# Substitutions in a minibinder against shikimate kinase

The target is shikimate kinase from an Alphaproteobacteria bacterium.

Target sequence: MLILNINGPINAGKTTVSRILEKLLPDSLFIEVDNLLSEDEAKQLGLSMDEAFCESVDRLERLILKEKEEKRHSVVFFAYPIGREYYDRWKGYEDEHTRFFNVTLSPSEEECLRRGGDDMSVWEHDRILQMYEEGCHNPGFSDLIIHNDNQTPEETARVVLDFLEKIKTEFNDLF

Starting binder sequence: GLAEALKMFERFMMFGPSSNYSPAWKEEWLREIEGLFDEALADLSDEEIAAHGVTREQAERMRDRAERMAEIAKELAQ

The predicted pose of the binder on its target:
Amino acid sequence: MLILNINGPINAGKTTVSRILEKLLPDSLFIEVDNLLSEDEAKQLGLSMDEAFCESVDRLERLILKEKEEKRHSVVFFAYPIGREYYDRWKGYEDEHTRFFNVTLSPSEEECLRRGGDDMSVWEHDRILQMYEEGCHNPGFSDLIIHNDNQTPEETARVVLDFLEKIKTEFNDLF
Amino acid sequence: GLAEALKMFERFMMFGPSSNYSPAWKEEWLREIEGLFDEALADLSDEEIAAHGVTREQAERMRDRAERMAEIAKELAQ
Repeated sequence: MLILNINGPINAGKTTVSRILEKLLPDSLFIEVDNLLSEDEAKQLGLSMDEAFCESVDRLERLILKEKEEKRHSVVFFAYPIGREYYDRWKGYEDEHTRFFNVTLSPSEEECLRRGGDDMSVWEHDRILQMYEEGCHNPGFSDLIIHNDNQTPEETARVVLDFLEKIKTEFNDLF
Repeated sequence: GLAEALKMFERFMMFGPSSNYSPAWKEEWLREIEGLFDEALADLSDEEIAAHGVTREQAERMRDRAERMAEIAKELAQ
């Protein structure tokens, strides 16, 4: 089983590319992390917002471990910005039959700002600037980095598919 | 302490702004981050702050960013 994260700053195209991949990979499961724990449920559980994020990641992990055990899908993927700590956590689940890969969508800062358009909030603008300052667009741990400034979402999804095919070929070569 | 403030700030900057959680709840979290930085900046020397891998000036900027984002979240919640 392949576990895939589509990483990148805000407006890098993570959600759009993931929805295209979902259609192009019929033996796959896309997990929408934002739907794993609602604000109402988190408050009923007495969680702070910080604890709610930690619980959402724990739920994601439990779903992936269940998929690994049940062997229902060849690819399980999510679209979530991660740092080194979470990358290492996912790498810890690798074994002979399971691999984790992180793909980072890395347009220029200017392109991410442009994609937000005229209705971009001050929040989104400041988030993009901060994410680029901290290097979230180009983490050293990423297995693939895609500079998708001049690509359609479909072309970007094709680059991800080609990467997955290369990995599947390498898996088959491990007889 | 400062370690907790840095971790909570990092998590917010990665996940919080794009989260579908309400602006009111985002404000609460940002106010908590602001308060943790205020305590650390009041209680710790420059050397103690540097032991966490940041300068006092960097920690002050993170605190100020959390405050500004909290004010925006407050306005969006109204």

All structures and outcomes here are computed predictions, not experimental measurements.

## 1. Leu30 to Val

Compare the binder's Leu30 to Val mutant with the starting design, our reference: which binds more tightly? Neither; they are predicted to be about equivalent.

Leu30, in helix 2, rests against the target's Trp123, and the shorter valine no longer reaches it reliably. That contact appears dispensable, although there may be compensation: the binder's Arg65 trades a hydrogen bond to target Gln130 for a salt bridge to Glu134.

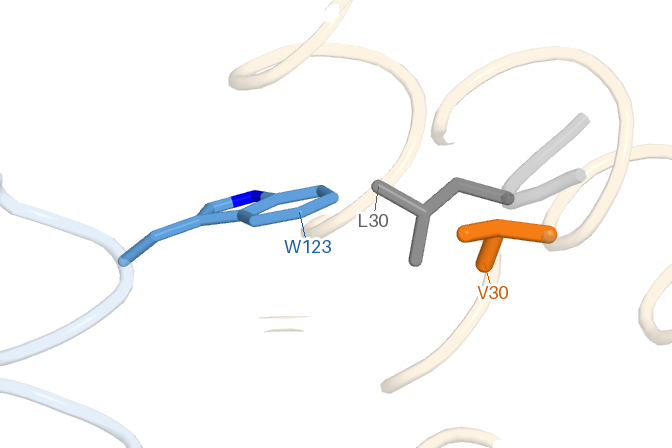
Leu30 to Val beside target Trp123, with the old side chain gray, the new one orange and the target blue. These views use one predicted model apiece and draw its polar contacts as dashes; the text goes by what most predictions agree on, which may be fewer bonds.

## 2. Trp25 to Ile and Trp29 to His

Would you expect Trp25 to Ile with Trp29 to His to destabilise the complex? Yes, the predicted loss is large, and the reference stays.

These helix 2 tryptophans cover the target's Met49 and its surroundings, including Ala42, Ala52 and Phe53. The mutant cannot be placed reliably, so its contacts are unknown. Losing so much nonpolar surface is a plausible cause, but neither substitution can be blamed alone.

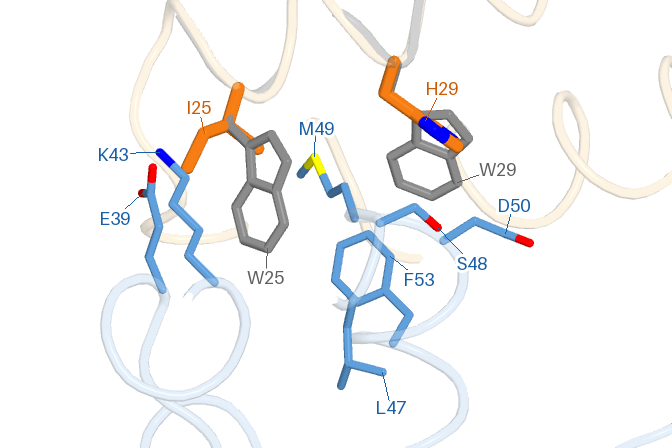
Trp25 to Ile and Trp29 to His, laid onto the reference pose near target Glu39, Met49, Asp50 and Phe53.

## 3. Phe15 to Lys

Does Phe15 to Lys hurt or help binding? Neither, by prediction, so phenylalanine stays.

From helix 1, the ring meets the target's Phe53 and Tyr80. Lysine instead forms a salt bridge with target Asp34, which may repay the lost aromatic contact.

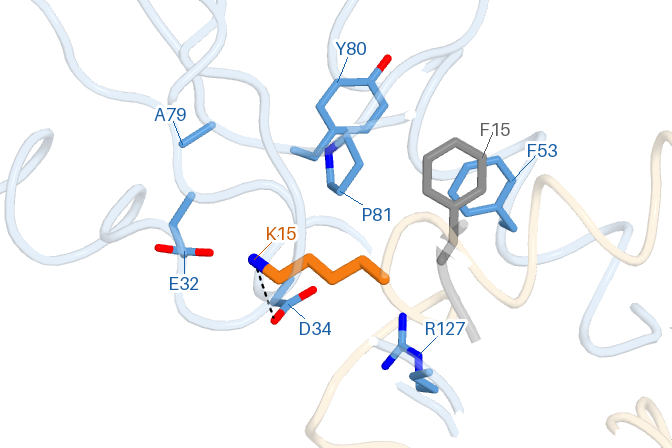
Phe15 to Lys among target Asp34, Phe53 and Tyr80.

## 4. Trp25 to Phe and Arg65 to Phe

Trp25 to Phe with Arg65 to Phe: good idea or bad idea? Good idea; predicted affinity rises, and this mutant becomes the reference.

Phe25 keeps an aromatic ring against the target's Glu39, Ala42, Ser48 and Met49. In helix 4, Phe65 gives up arginine's hydrogen bonds to target Gln130 and the Asp126 backbone, and lies against Asp126, Arg127 and Gln130. Even polar side chains have carbon segments that a ring can cover. The binder's Phe9 and Met13 also gain contact with target Glu134 and Met131, respectively. We cannot tell which substitution earns the gain.

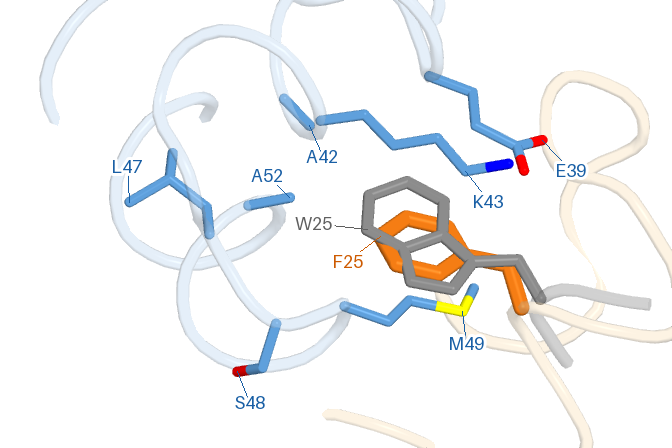
Trp25 to Phe beside target Glu39, Ala42, Ser48 and Met49.

## 5. Met62 to Arg

Does Met62 to Arg make this a better or a worse binder? A better one, as modelled, and Arg62 is carried forward.

Methionine, in helix 4, only grazes the target's Glu134. Arginine forms a salt bridge with it, and supplying this acid with a positive partner probably explains the gain.

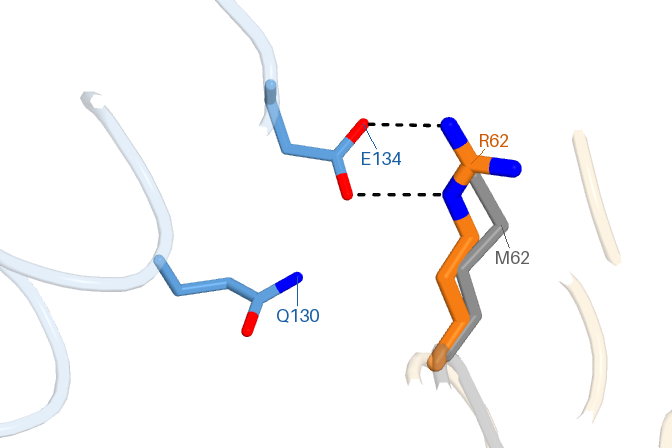
Met62 to Arg near target Gln130 and Glu134.

## 6. Arg61 to His

Will the target be bound less tightly after Arg61 to His? No, predicted binding is about as tight, and the reference stands.

This helix 4 arginine forms a salt bridge with target Glu133. Histidine sits against the same glutamate and hydrogen-bonds to it, apparently an adequate exchange. New contacts from binder Phe12 to target Arg127 and binder Pro17 to target Ile10 bring no net benefit.

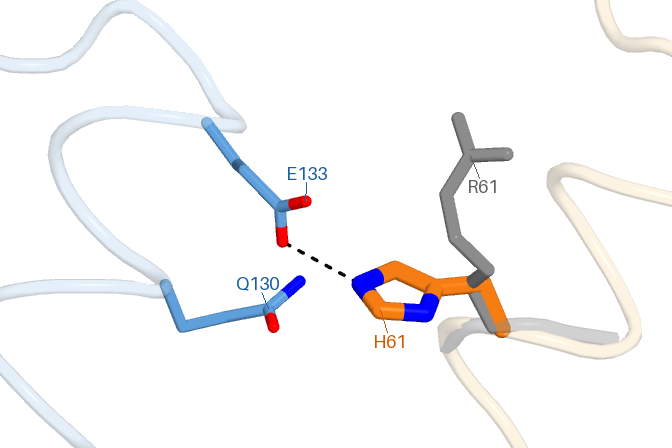
Arg61 to His near target Gln130 and Glu133.

## 7. Lys26 to Ile

Which binds more tightly, the Lys26 to Ile mutant or the reference? They look equivalent in the prediction, so lysine remains.

Both side chains reach from helix 2 to the target's Met49 and Trp123. This suggests that lysine contributes through its carbon chain, which isoleucine can replace, more than through its charge.

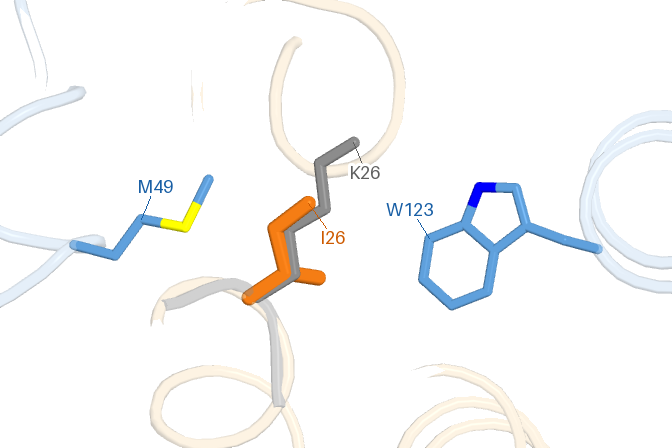
Lys26 to Ile beside target Met49 and Trp123.

## 8. Lys7 to Arg and Arg61 to Ala

Should we expect Lys7 to Arg with Arg61 to Ala to destabilise the complex? No, computed stability stays about the same, and neither is kept.

At position 7 in helix 1, either residue only brushes target Glu85. Alanine removes the salt bridge to target Glu133. Together with the histidine mutant, this suggests that the bridge from position 61 matters little.

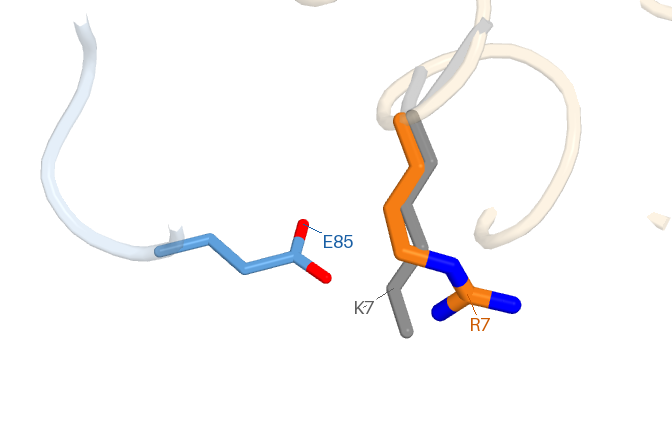
Lys7 to Arg near target Glu85.

## 9. Pro17 to Gly

Does Pro17 to Gly hurt or help? It helps predicted binding, and Gly17 joins the reference.

Proline, in the loop after helix 1, leans on target Arg127, whereas glycine hardly reaches Arg127 or Trp123. Nearby, the binder's Asn20 gains hydrogen bonds to target Asn35 and the Asp34 backbone, although binder Trp29 loses touch with target Phe53. Glycine's backbone freedom may let the loop settle into a better position.

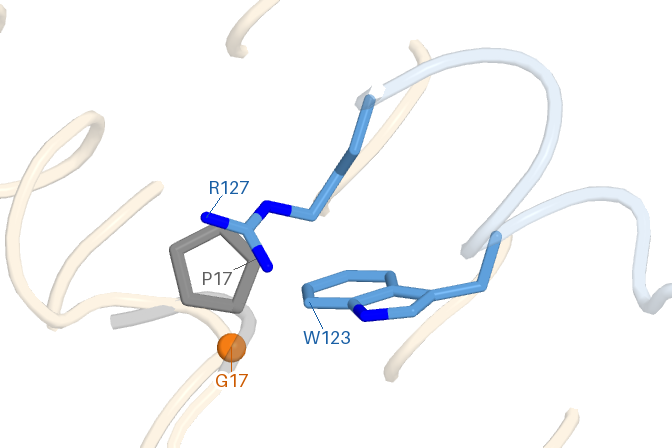
Pro17 to Gly near target Trp123 and Arg127.

## 10. Met13 to Asn and Tyr21 to Trp

Is Met13 to Asn with Tyr21 to Trp a good idea or a bad one? A bad one; predicted binding drops, and the reference holds.

In helix 1, Asn13 keeps the backbone hydrogen bond to target Arg127 and also bonds to it through its side chain, but loses methionine's contact with Gln130 and Met131. In the loop, Trp21 preserves the hydrogen bond to the target's Leu37 backbone but loses Ser38. Either reduced nonpolar contact at 13 or the bulkier ring at 21 could be responsible.

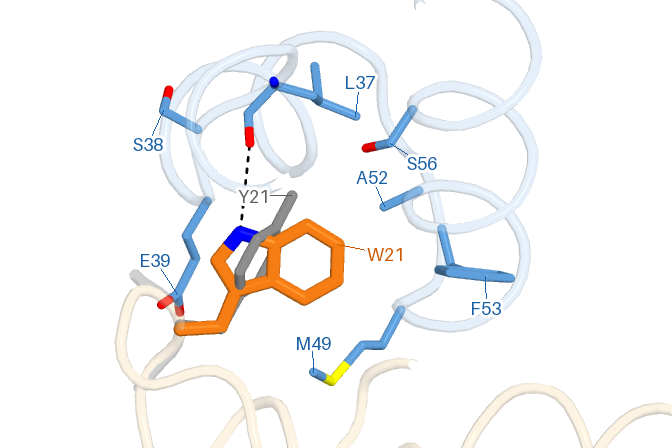
Tyr21 to Trp among target Leu37, Ser38, Glu39, Met49 and Ala52.

## 11. Trp29 to Phe and Arg62 to Met

Would you judge the binder better or worse after Trp29 to Phe and Arg62 to Met? It is predicted to be worse, so both are dropped.

Phe29 retains contact with target Met49 and Asp50 and adds Phe53, while Met62 forfeits the salt bridge to target Glu134. Since mutant 5 isolated the benefit of Arg62, its reversal is the likelier cause. The effect of Phe29 alone is unknown.

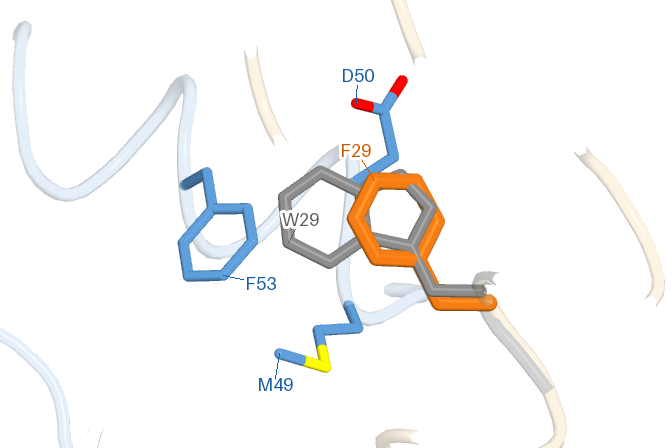
Trp29 to Phe beside target Met49, Asp50 and Phe53.

## 12. Glu10 to His

Is the target held less tightly after Glu10 to His? No, about equally tightly in the model, and Glu10 stays.

This helix 1 glutamate sits close to the similarly charged target Glu85. Histidine removes that pairing and only skims target Glu134. The repulsion may be mild, perhaps because water screens it.

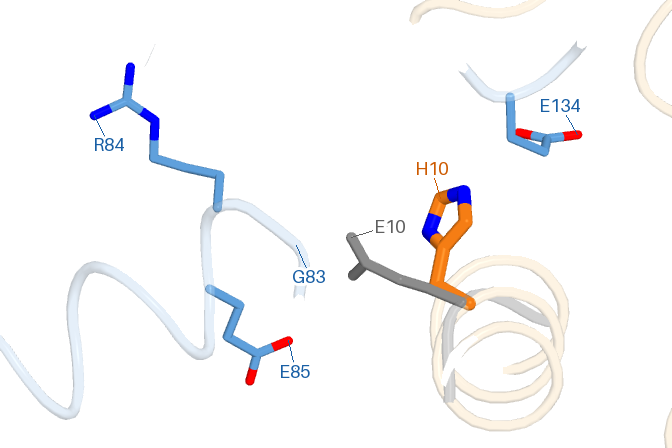
Glu10 to His near target Glu85 and Glu134.

## 13. Leu30 to Arg

Set the Leu30 to Arg mutant beside the reference: which binds more tightly? The reference does, by a large predicted margin, and it is retained.

Arginine still touches target Trp123, but the binder's Phe12 and Lys26 lose that ring, and binder Phe25 loses target Lys43. Valine was tolerated here, so leucine itself seems unnecessary. More likely, a long, charged side chain disrupts the nonpolar cluster around Trp123.

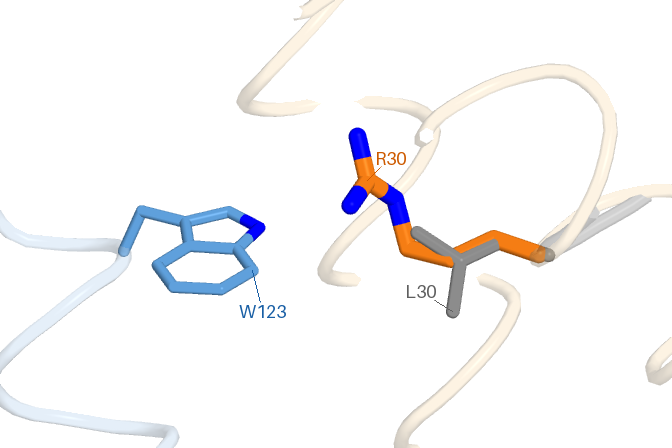
Leu30 to Arg beside target Trp123.

## 14. Glu10 to Arg and Met13 to Val

Would Glu10 to Arg with Met13 to Val destabilise the complex? Yes, it is predicted to be less stable, and neither is adopted.

Arg10 finds no lasting partner, despite the nearby target Glu85. Val13 keeps methionine's contacts with target Arg127, Gln130 and Met131, but the binder's Met14 loses target Phe53, Tyr80 and Tyr86. Valine branches close to the backbone and suits helices less well, so it might shift helix 1, though Arg10 could also be responsible.

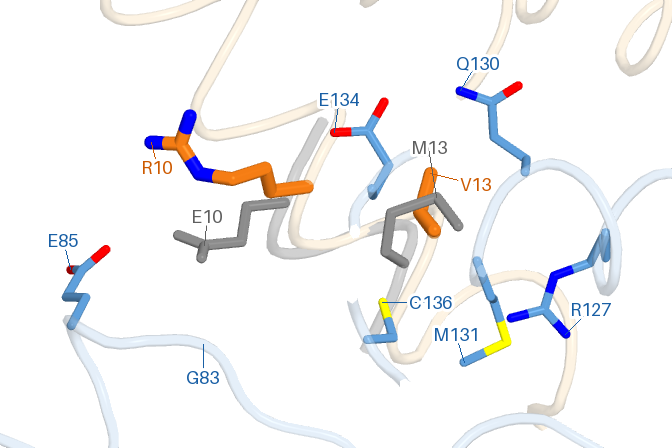
Met13 to Val and Glu10 to Arg near target Glu85, Arg127, Gln130 and Met131.

## 15. Met13 to Leu

Does Met13 to Leu hurt or help binding? Neither, according to the prediction, so methionine stays.

Leucine gives up the backbone hydrogen bond to target Arg127 and the contacts with Gln130 and Met131, touching Glu134 instead. Methionine's particular contacts thus seem replaceable. Both residues are nonpolar and favor helices, a combination that asparagine and valine lack, though those were never tested alone.

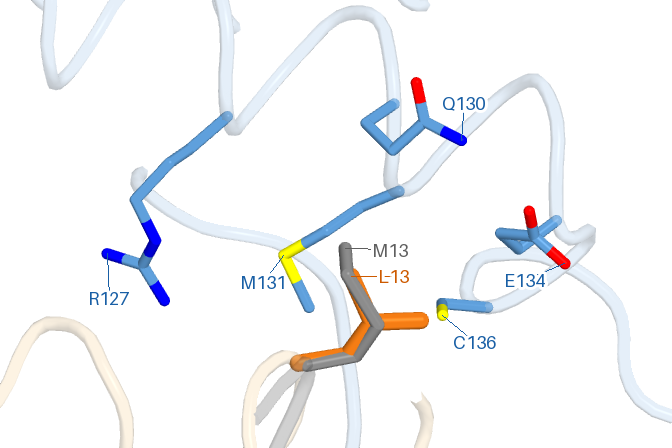
Met13 to Leu among target Arg127, Gln130, Met131 and Glu134.

## What this target wants from a binder

The best design is mutant 9, which carries Pro17 to Gly, Trp25 to Phe, Met62 to Arg and Arg65 to Phe. It is predicted to bind far better than the start.

Its sequence: GLAEALKMFERFMMFGGSSNYSPAFKEEWLREIEGLFDEALADLSDEEIAAHGVTREQAERRRDFAERMAEIAKELAQ

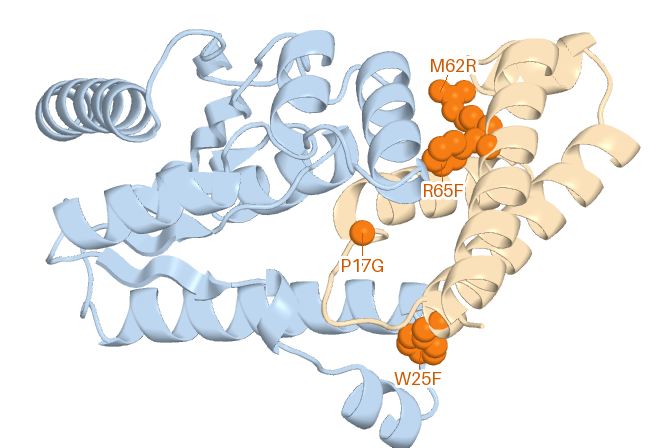
The whole final complex, with the target pale blue, the binder pale orange and side chains that differ from the start as orange spheres.

The predictions favor aromatic residues at binder positions 25 and 29 around target Met49, and nonpolar surface from Phe12, Lys26, Leu30, Met69 and Ile72 around target Trp123. Binder Met14 lies against the target's Phe53, Tyr80 and Tyr86, with methionine or leucine acceptable next door at 13. Phe65, favored together with Phe25, covers target Arg127 and Gln130.

In the binder's loop, they favor glycine at 17, with Asn20, Tyr21 and Ser22 hydrogen-bonding to the target stretch from Asp34 to Glu39. Among charges, arginine at 62 facing target Glu134 has the clearest support, while position 61 is permissive and position 15 accepts phenylalanine or lysine.

The predictions argue most strongly against arginine at 30 and against replacing the tryptophans at 25 and 29 together with isoleucine and histidine. They also disfavor pairing Asn13 with Trp21, Val13 with Arg10, or Phe29 with the loss of Arg62.